# Substitutions in a minibinder against a JAB domain-containing protein

The target is a JAB domain-containing protein from Bacteroidia.

Target sequence: MSMVDYTIEVTIEAVDALNSMRQISGNENGGILLGSEINEKYYRINRASEPCILIDRSSKCGCTRNANKANEIIKREFESSNRTRFYLGEWHTHPEDNPTPSTVDISSIHDVFYKSEIVIDGVFLAIVGRKSIFWGFYEGTQMHNIDVIMI

Starting binder sequence: MTKEEAKEKLAEIADAVREIVKDATPEQKEAAWKYVFGGGNPADGAYKPESIKPFKSELKKLRYELVKVLEAMNQ

Here is the predicted structure of the unmutated complex.
Amino acid sequence: MSMVDYTIEVTIEAVDALNSMRQISGNENGGILLGSEINEKYYRINRASEPCILIDRSSKCGCTRNANKANEIIKREFESSNRTRFYLGEWHTHPEDNPTPSTVDISSIHDVFYKSEIVIDGVFLAIVGRKSIFWGFYEGTQMHNIDVIMI
Amino acid sequence: MTKEEAKEKLAEIADAVREIVKDATPEQKEAAWKYVFGGGNPADGAYKPESIKPFKSELKKLRYELVKVLEAMNQ
């Protein structure tokens, strides 16, 4: 499958929010990405939420708490945008300069795709490193590295 | 777009959803409605991808129209 026909816009506001989360030291942070599917194969990521996702590979309770807090933010953003901002995916931080997703990262997004009620045909992933952001889109079979257009 | 024009467009979209799923099960009708008009919030509980699969292409086009109308109202 090819992403070449896709147009993925990310607002400066969303990028600034992601960069403000940048991990210099300490534990990883994670949250959600919000925006809309403007048209077929055309997405706009408007917002990155505050931290709301536990980055802990071993916790069953963490998964449940992450879902509840993330769902509250999804509702908040949908309502405050007058029903135009939707859950699009997740962000988290890595301590390296130029991150790529680990197998754990991909497995986590796979679980979101298959176990959550998402409204678009995939799940976006933003991994914030010290020098760059990895952008990905998981469409159900693989994680695609994607190019984004900052607007 | 005027408020009155937007209300007419929203009503047309709602009618189109109802027509698309007129012969569907109650569960499918609820899922279709939430897919187009809801925020995709898992806490709502009624939307399931499999439930709308037969209608998804048509419903998706209506959601594109809905977002366009709502964004125009916000300006």
């Amino acid at each position: 499958m090819s992403m070449v026909d896709y147009t993925i816009e990310v607002t400066i506001e969303a990028v600034d929010a992601l960069n403000s989360m940048r991990q210099i030291s300490g534990n990883e942070n994670g949250g959600i990405l919000l925006g809309s599917e403007i048209n077929e194969k055309y997405y706009r990521i408007n917002r990155a939420s505050e931290p709301c996702i536990l980055i802990d590979r071993s916790s069953k309770c963490g998964c449940t708490r992450n879902a509840n807090k993330a769902n509250e933010i999804i509702k908040r953003e949908f309502e405050s945008s007058n029903r135009t901002r939707f859950y699009l995916g997740e962000w988290h931080t890595h301590p390296e300069d130029n991150p790529t997703p680990s197998t754990v990262d991909i497995s986590s997004i796979h679980d979101v795709f298959y176990k959550s009620e998402i409204v678009i045909d995939g799940v976006f992933l933003a991994i914030v490193g010290r020098k760059s952001i990895f952008w990905g889109f998981y469409e159900g079979t693989q994680m695609h590295n994607i190019d984004v257009i900052m607007i | 777009m005027t408020k009155e024009e937007a209300k007419e467009k929203l009503a047309e979209i709602a009618d189109a959803v109802r027509e698309i799923v007129k012969d569907a099960t109650p569960e499918q009708k609820e899922a279709a409605w939430k897919y187009v008009f809801g925020g995709g919030n898992p806490a709502d509980g009624a939307y399931k991808p499999e439930s709308i699969k037969p209608f998804k292409s048509e419903l998706k086009k209506l959601r594109y129209e809905l977002v366009k109308v709502l964004e125009a109202m916000n300006q």

All structures and binding effects described here come from computation, not measurement.

## G to W at position 40

Binder G40, in a loop, lightly touches target E117 and V119. Relative to the starting design, W is predicted to make a much poorer binder. The variant has no reliable pose and is dropped. A bulky ring may not fit where the backbone runs so close to the target.

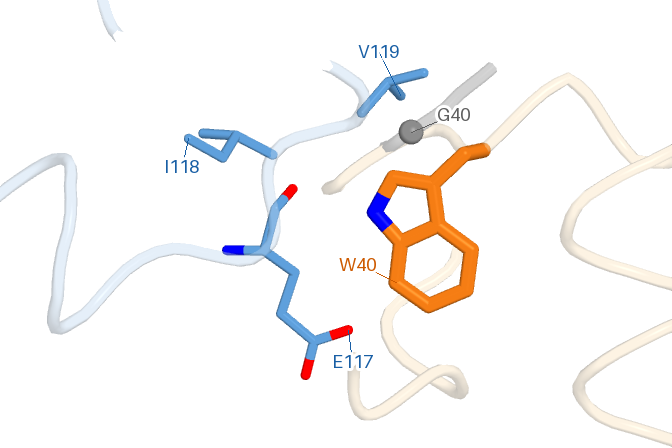
G to W at position 40 near target E117, I118 and V119, with the old side chain gray, the new one orange and target residues blue. Each close-up shows one of several predicted models, with close polar atoms joined by dashes; the text follows the consensus of the predictions, so the two can differ.

## Y to D at position 64

Binder Y64, in helix 3, hydrogen-bonds to target E37 and E40 and packs against them and N39. Predicted binding moves sharply downward. No dependable pose emerges, and Y64 stays. Aspartate probably offers too little packing surface while placing negative charge beside the glutamates.

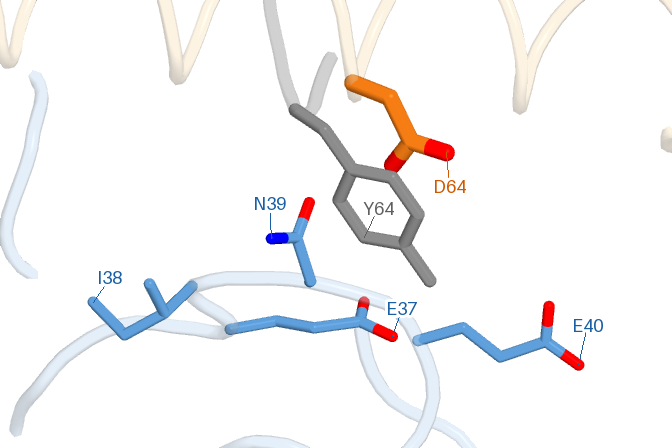
Y to D at position 64, with target E37, I38, N39 and E40.

## R to Y at position 63

Binder R63, in helix 3, forms a salt bridge with target E37, packs against V119 and hydrogen-bonds to its backbone. With Y, binding is expected to decrease greatly. The pose becomes uncertain, and R63 is kept. Tyrosine likely lacks the flexibility and charge that suit this acidic neighborhood.

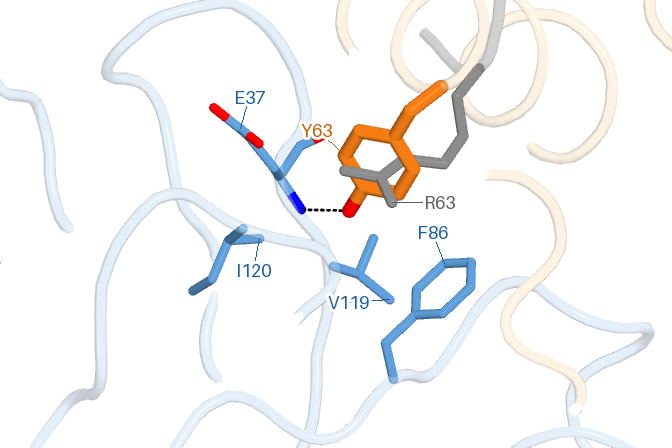
R to Y at position 63, with target E37, F86, V119 and I120.

## R to N at position 63

This variant replaces the same arginine, which spans target E37 and V119, with a small amide. The binder shows a large predicted loss of affinity. Again no pose is convincing, and R63 remains. Polarity alone seems insufficient without arginine's reach and charge.

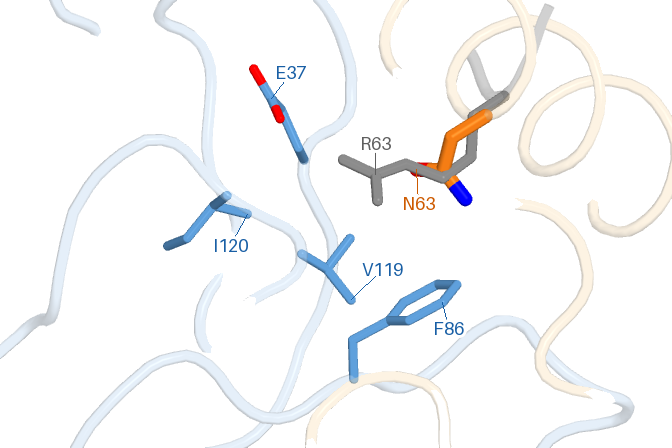
R to N at position 63, with target E37, F86, V119 and I120.

## P to N at position 42 and A to G at position 46

In the binder loop, P42 grazes target N71, I74 and E117, while A46 grazes E117. With both substitutions, the binder is predicted to bind more tightly, and it becomes the running best.

N42 hydrogen-bonds to target N71 and packs against N71 and I74, while G46 stays marginal. Binder N41 and Y47 gain backbone hydrogen bonds with target E117, although N41 and R63 lose bonds to the target backbone. A more flexible loop may settle better, but neither substitution can be credited alone.

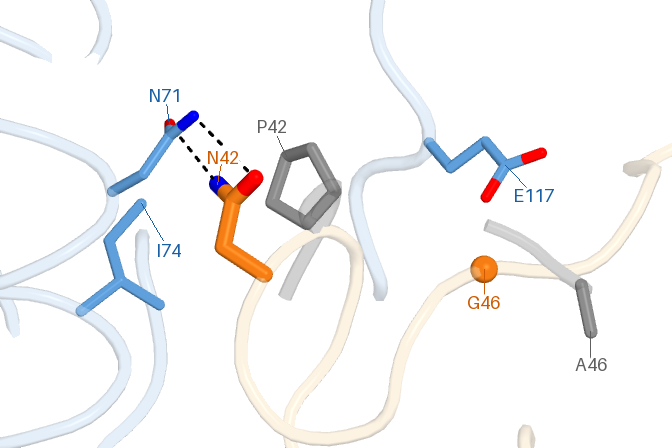
P to N at position 42 and A to G at position 46, with target N71, I74 and E117.

## A to L at position 43

Binder A43, in the loop, makes only glancing contact with target K75. Relative to the running best, L makes a better binder in the prediction and is carried forward.

L43 packs against target A67, N71, I74 and Y87, and its backbone hydrogen-bonds to N71. The loop's bonding also shifts: binder N42 replaces N41 and Y47 as the backbone partner of target E117, and binder D44 gains a salt bridge with target R65 and a backbone bond to S116. Leucine probably anchors the loop by filling a partly hydrophobic site.

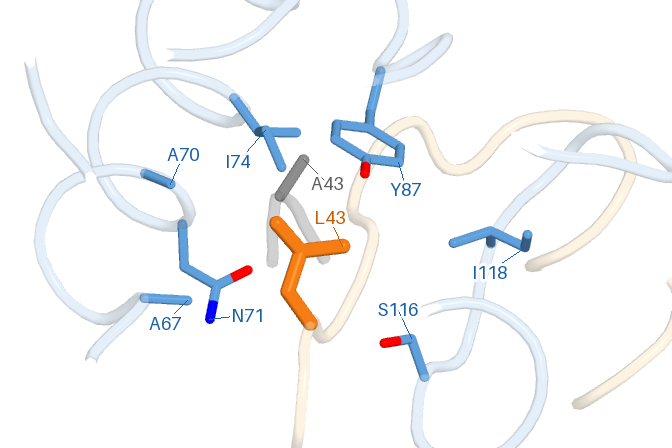
A to L at position 43, with the old binder laid onto the new pose beside target A67, A70, N71, I74, Y87, S116 and I118.

## N to P at position 42 and G to F at position 45

Binder N42 and G45 form backbone-to-backbone hydrogen bonds with target E117 and K115, respectively. The predicted direction of binding is steeply downward, so the pair is discarded.

P42 packs against target I74 and Y87 and bonds through its backbone to S116, while F45 rests on K115 and S116. The original backbone pairings disappear, and binder L43 loses its Y87 packing and N71 bond. Proline has no backbone NH and phenylalanine adds bulk, so either could displace the loop.

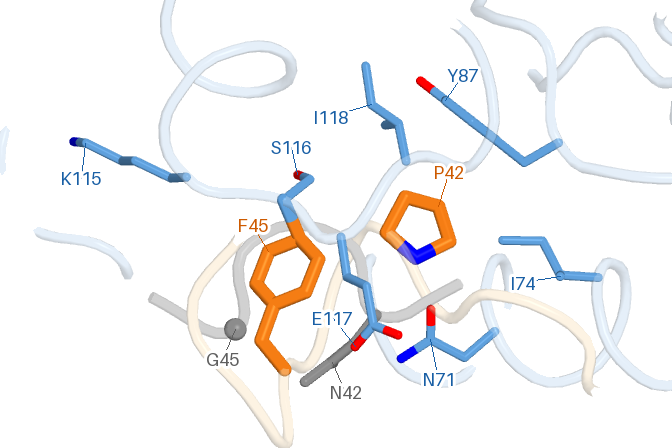
N to P at position 42 and G to F at position 45, with target N71, I74, Y87 and K115 through I118.

## Y to T at position 35 and K to E at position 48

Binder Y35, in helix 2, brushes target V119, and loop residue K48 has no lasting target contact. Binding is expected to stay about level with the running best, which is retained. Neither new residue engages the target consistently, suggesting that both positions are peripheral.

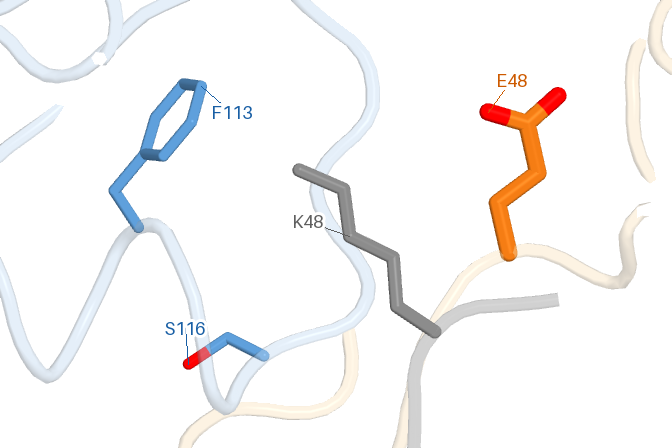
K to E at position 48, with target F113 and S116.

## R to I at position 63 and Y to K at position 64

Binder R63 contacts target E37 and V119, while Y64 lies along E37 through E40. The variant shows a large loss of computed affinity. It has no reliable pose and is set aside. Lysine might suit the glutamates, but the pair removes both arginine and the aromatic ring, and their effects cannot be separated.

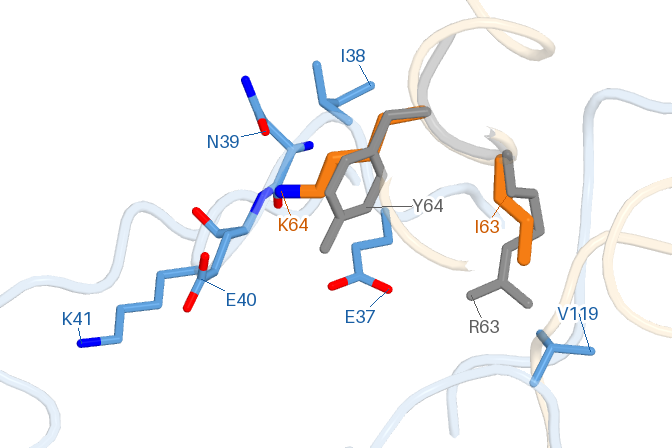
R to I at position 63 and Y to K at position 64, with the variant laid onto the earlier design's pose beside target E37 through K41 and V119.

## K to R at position 48

Binder K48 has no persistent partner on the target. With R, the binder is predicted to bind about as before, so K48 stays. R48 packs against target E117 and forms a salt bridge with it, and binder D44 gains packing on A67. An exposed ion pair may barely repay the cost of displacing water.

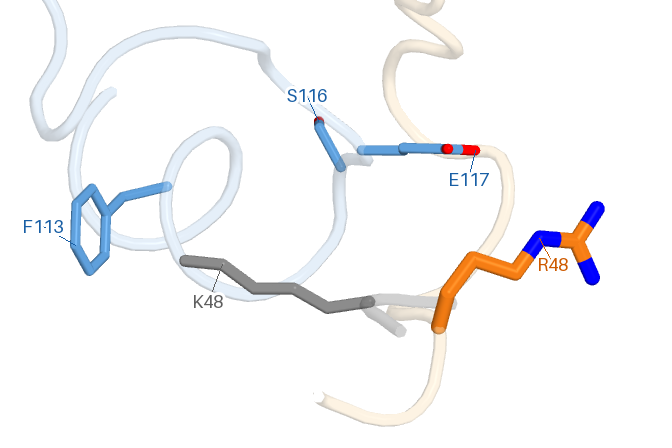
K to R at position 48, with target F113, S116 and E117.

## N to A at position 41 and L to H at position 70

Binder N41, in the loop, packs against target I74, Y87, I118 and V119, while L70, in helix 3, rests on R83 and T84. Together the substitutions make a better predicted binder, which becomes the running best.

A41 keeps target I74 and Y87, and H70 keeps R83. Binder F37 gains a backbone hydrogen bond to target R83, and binder K60 and Y64 gain a salt bridge and a hydrogen bond, respectively, with target E40. Removing an amide from hydrophobic surroundings may help, but neither substitution is tested alone.

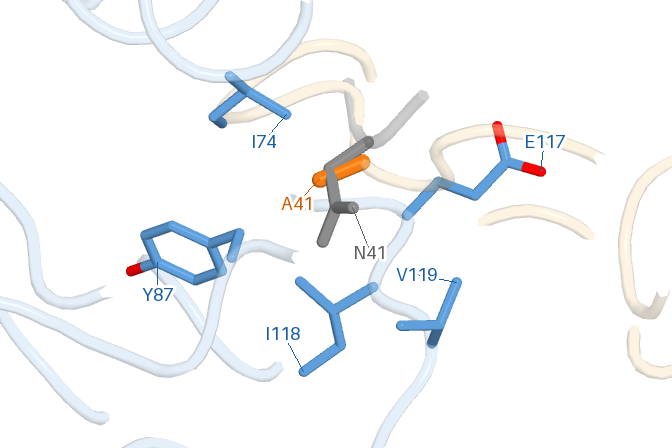
N to A at position 41, with target I74, Y87, E117, I118 and V119.

## L to Q at position 43

Binder L43 packs against target A67, N71, I74 and Y87, with a backbone bond to N71. Predicted binding moves downward, and leucine is kept. Q43 makes only a backbone hydrogen bond to target S116, while binder A41 loses Y87 and D44 loses R65 and S116. As glutamine is similar in size, the site appears to need hydrophobicity as well as volume.

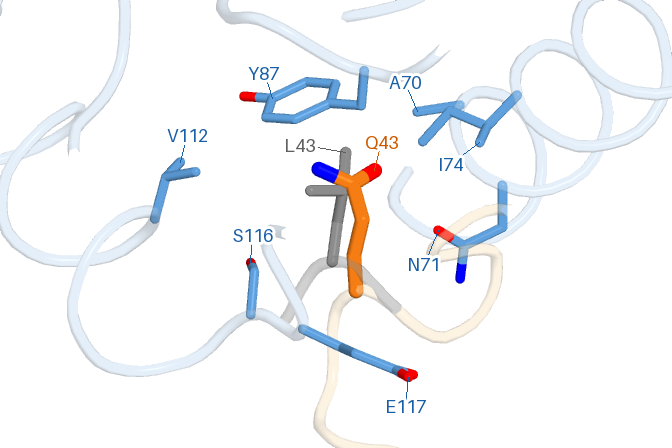
L to Q at position 43, with target A70, N71, I74, Y87, V112, S116 and E117.

## Y to F at position 35

Binder Y35 sits in light contact with target V119. With F, binding is expected to remain roughly level, and the running best stands. F35 touches V119 just as lightly, and binder F37 loses its backbone bond to target R83. The hydroxyl seems to contribute little.

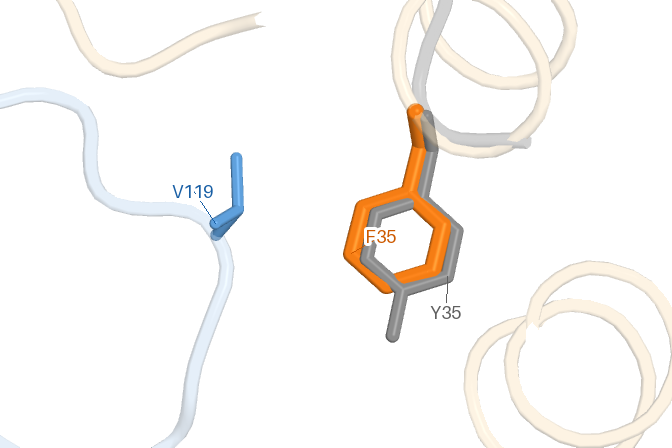
Y to F at position 35, with target V119.

## G to W at position 38 and N to T at position 74

Binder G38, in the loop, skims target F78 and F86, while N74, in helix 3, hydrogen-bonds to N82 and the S81 backbone. The variant shows a predicted loss of affinity and is not adopted.

W38 only grazes target F78 and V119. T74 retains packing on N82 without the hydrogen bonds, and binder V67 gains packing on target T84. The lost bonds or the poorly seated tryptophan could be responsible.

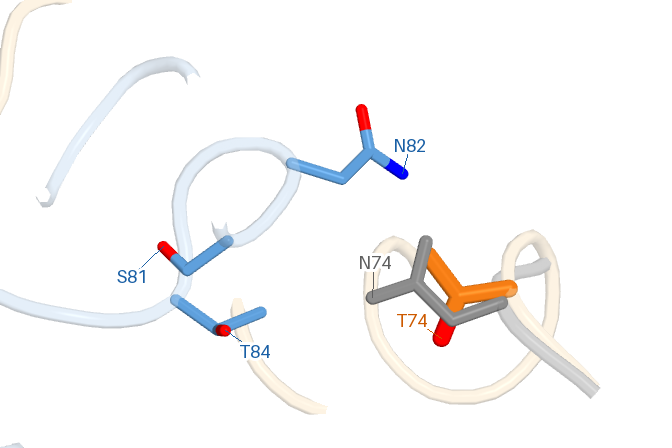
N to T at position 74, with target S81, N82 and T84.

## G to P at position 39

Binder G39, in the loop, lightly contacts target I74, F78 and F86. With P, the binder is predicted to bind more tightly, and this becomes the running best.

P39 packs against target F78. Binder G40 gains a backbone-to-backbone hydrogen bond with target V119 and binder R63 packs against F86, although A41 loses contact with I74. Proline probably offers the aromatic ring a nonpolar surface while stiffening the loop in a useful shape.

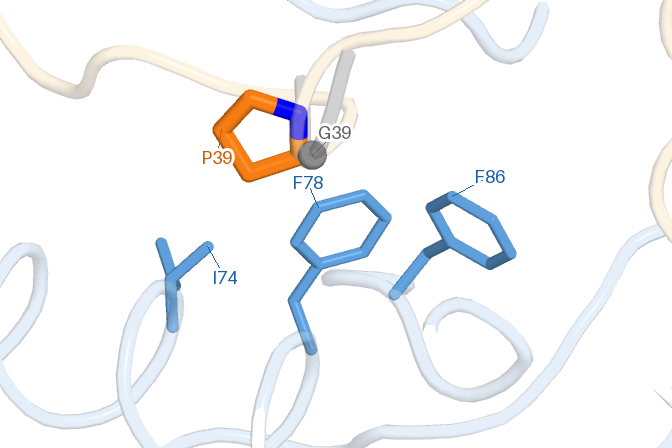
G to P at position 39, with target I74, F78 and F86.

## Y to I at position 64 and H to L at position 70

Binder Y64 packs along target E37, N39 and E40 and hydrogen-bonds to both glutamates, while H70 rests on R83. The pair makes a roughly equivalent predicted binder and is not carried forward.

I64 still packs against target E37 and N39, and L70 against R83. Binder K60 and R63 gain salt bridges with target E37, while the binder's F37, K56 and R63 lose contacts with target R83, D121 and F86, respectively. These changes may offset one another, suggesting that tyrosine's hydrogen bonds are dispensable when packing remains.

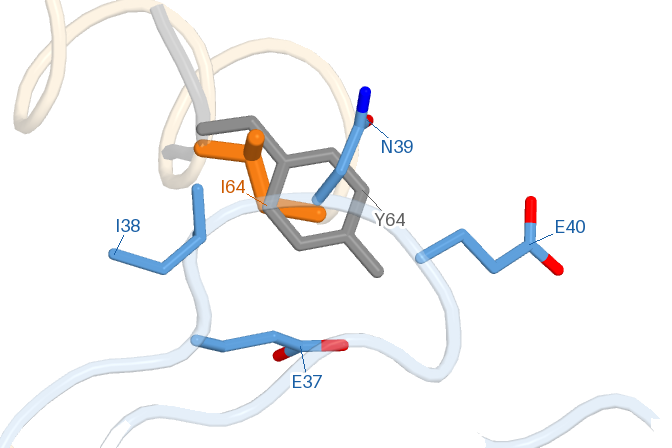
Y to I at position 64, with target E37, I38, N39 and E40.

## Final design and target preferences

The best design overall carries G to P at position 39, N to A at 41, P to N at 42, A to L at 43, A to G at 46 and L to H at 70. Its predicted binding is far better than that of the starting design, and its modelled interface is confident.

Final binder sequence: MTKEEAKEKLAEIADAVREIVKDATPEQKEAAWKYVFGPGANLDGGYKPESIKPFKSELKKLRYELVKVHEAMNQ

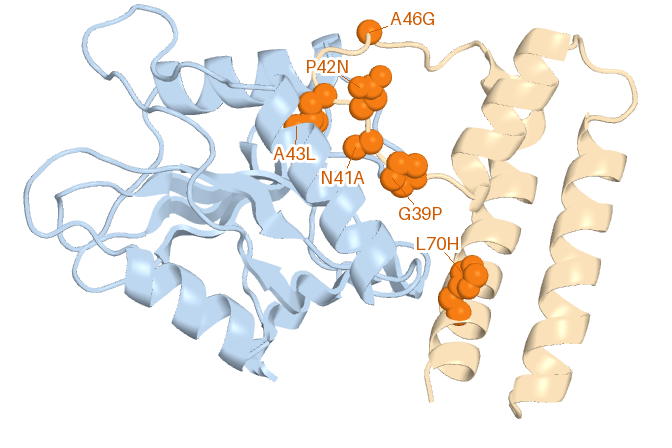
The final complex, with the target pale blue, the binder pale orange and side chains that differ from the start as orange spheres.

The predictions favor a binder loop that combines nonpolar packing with backbone pairing. Leucine suits position 43, against target N71, I74, Y87 and I118, and proline suits position 39, against F78. Binder G40, N42, G45 and G46 pair with the target backbone at V119, E117 and K115, which argues for keeping the glycines and a free backbone NH at 42.

On helix 3, the predictions favor arginine at 63 and a sizeable packing residue at 64, either tyrosine or apparently isoleucine. Binder K56 and K60 complement target D121 and E40, and binder N74 bonds to S81 and N82, although none of these is varied alone. Positions 35 and 48 tolerate the changes tried.

The predictions disfavor tryptophan at 40, glutamine at 43, aspartate at 64 and every tested replacement of R63. They also disfavor proline at 42 combined with phenylalanine at 45, and tryptophan at 38 combined with threonine at 74.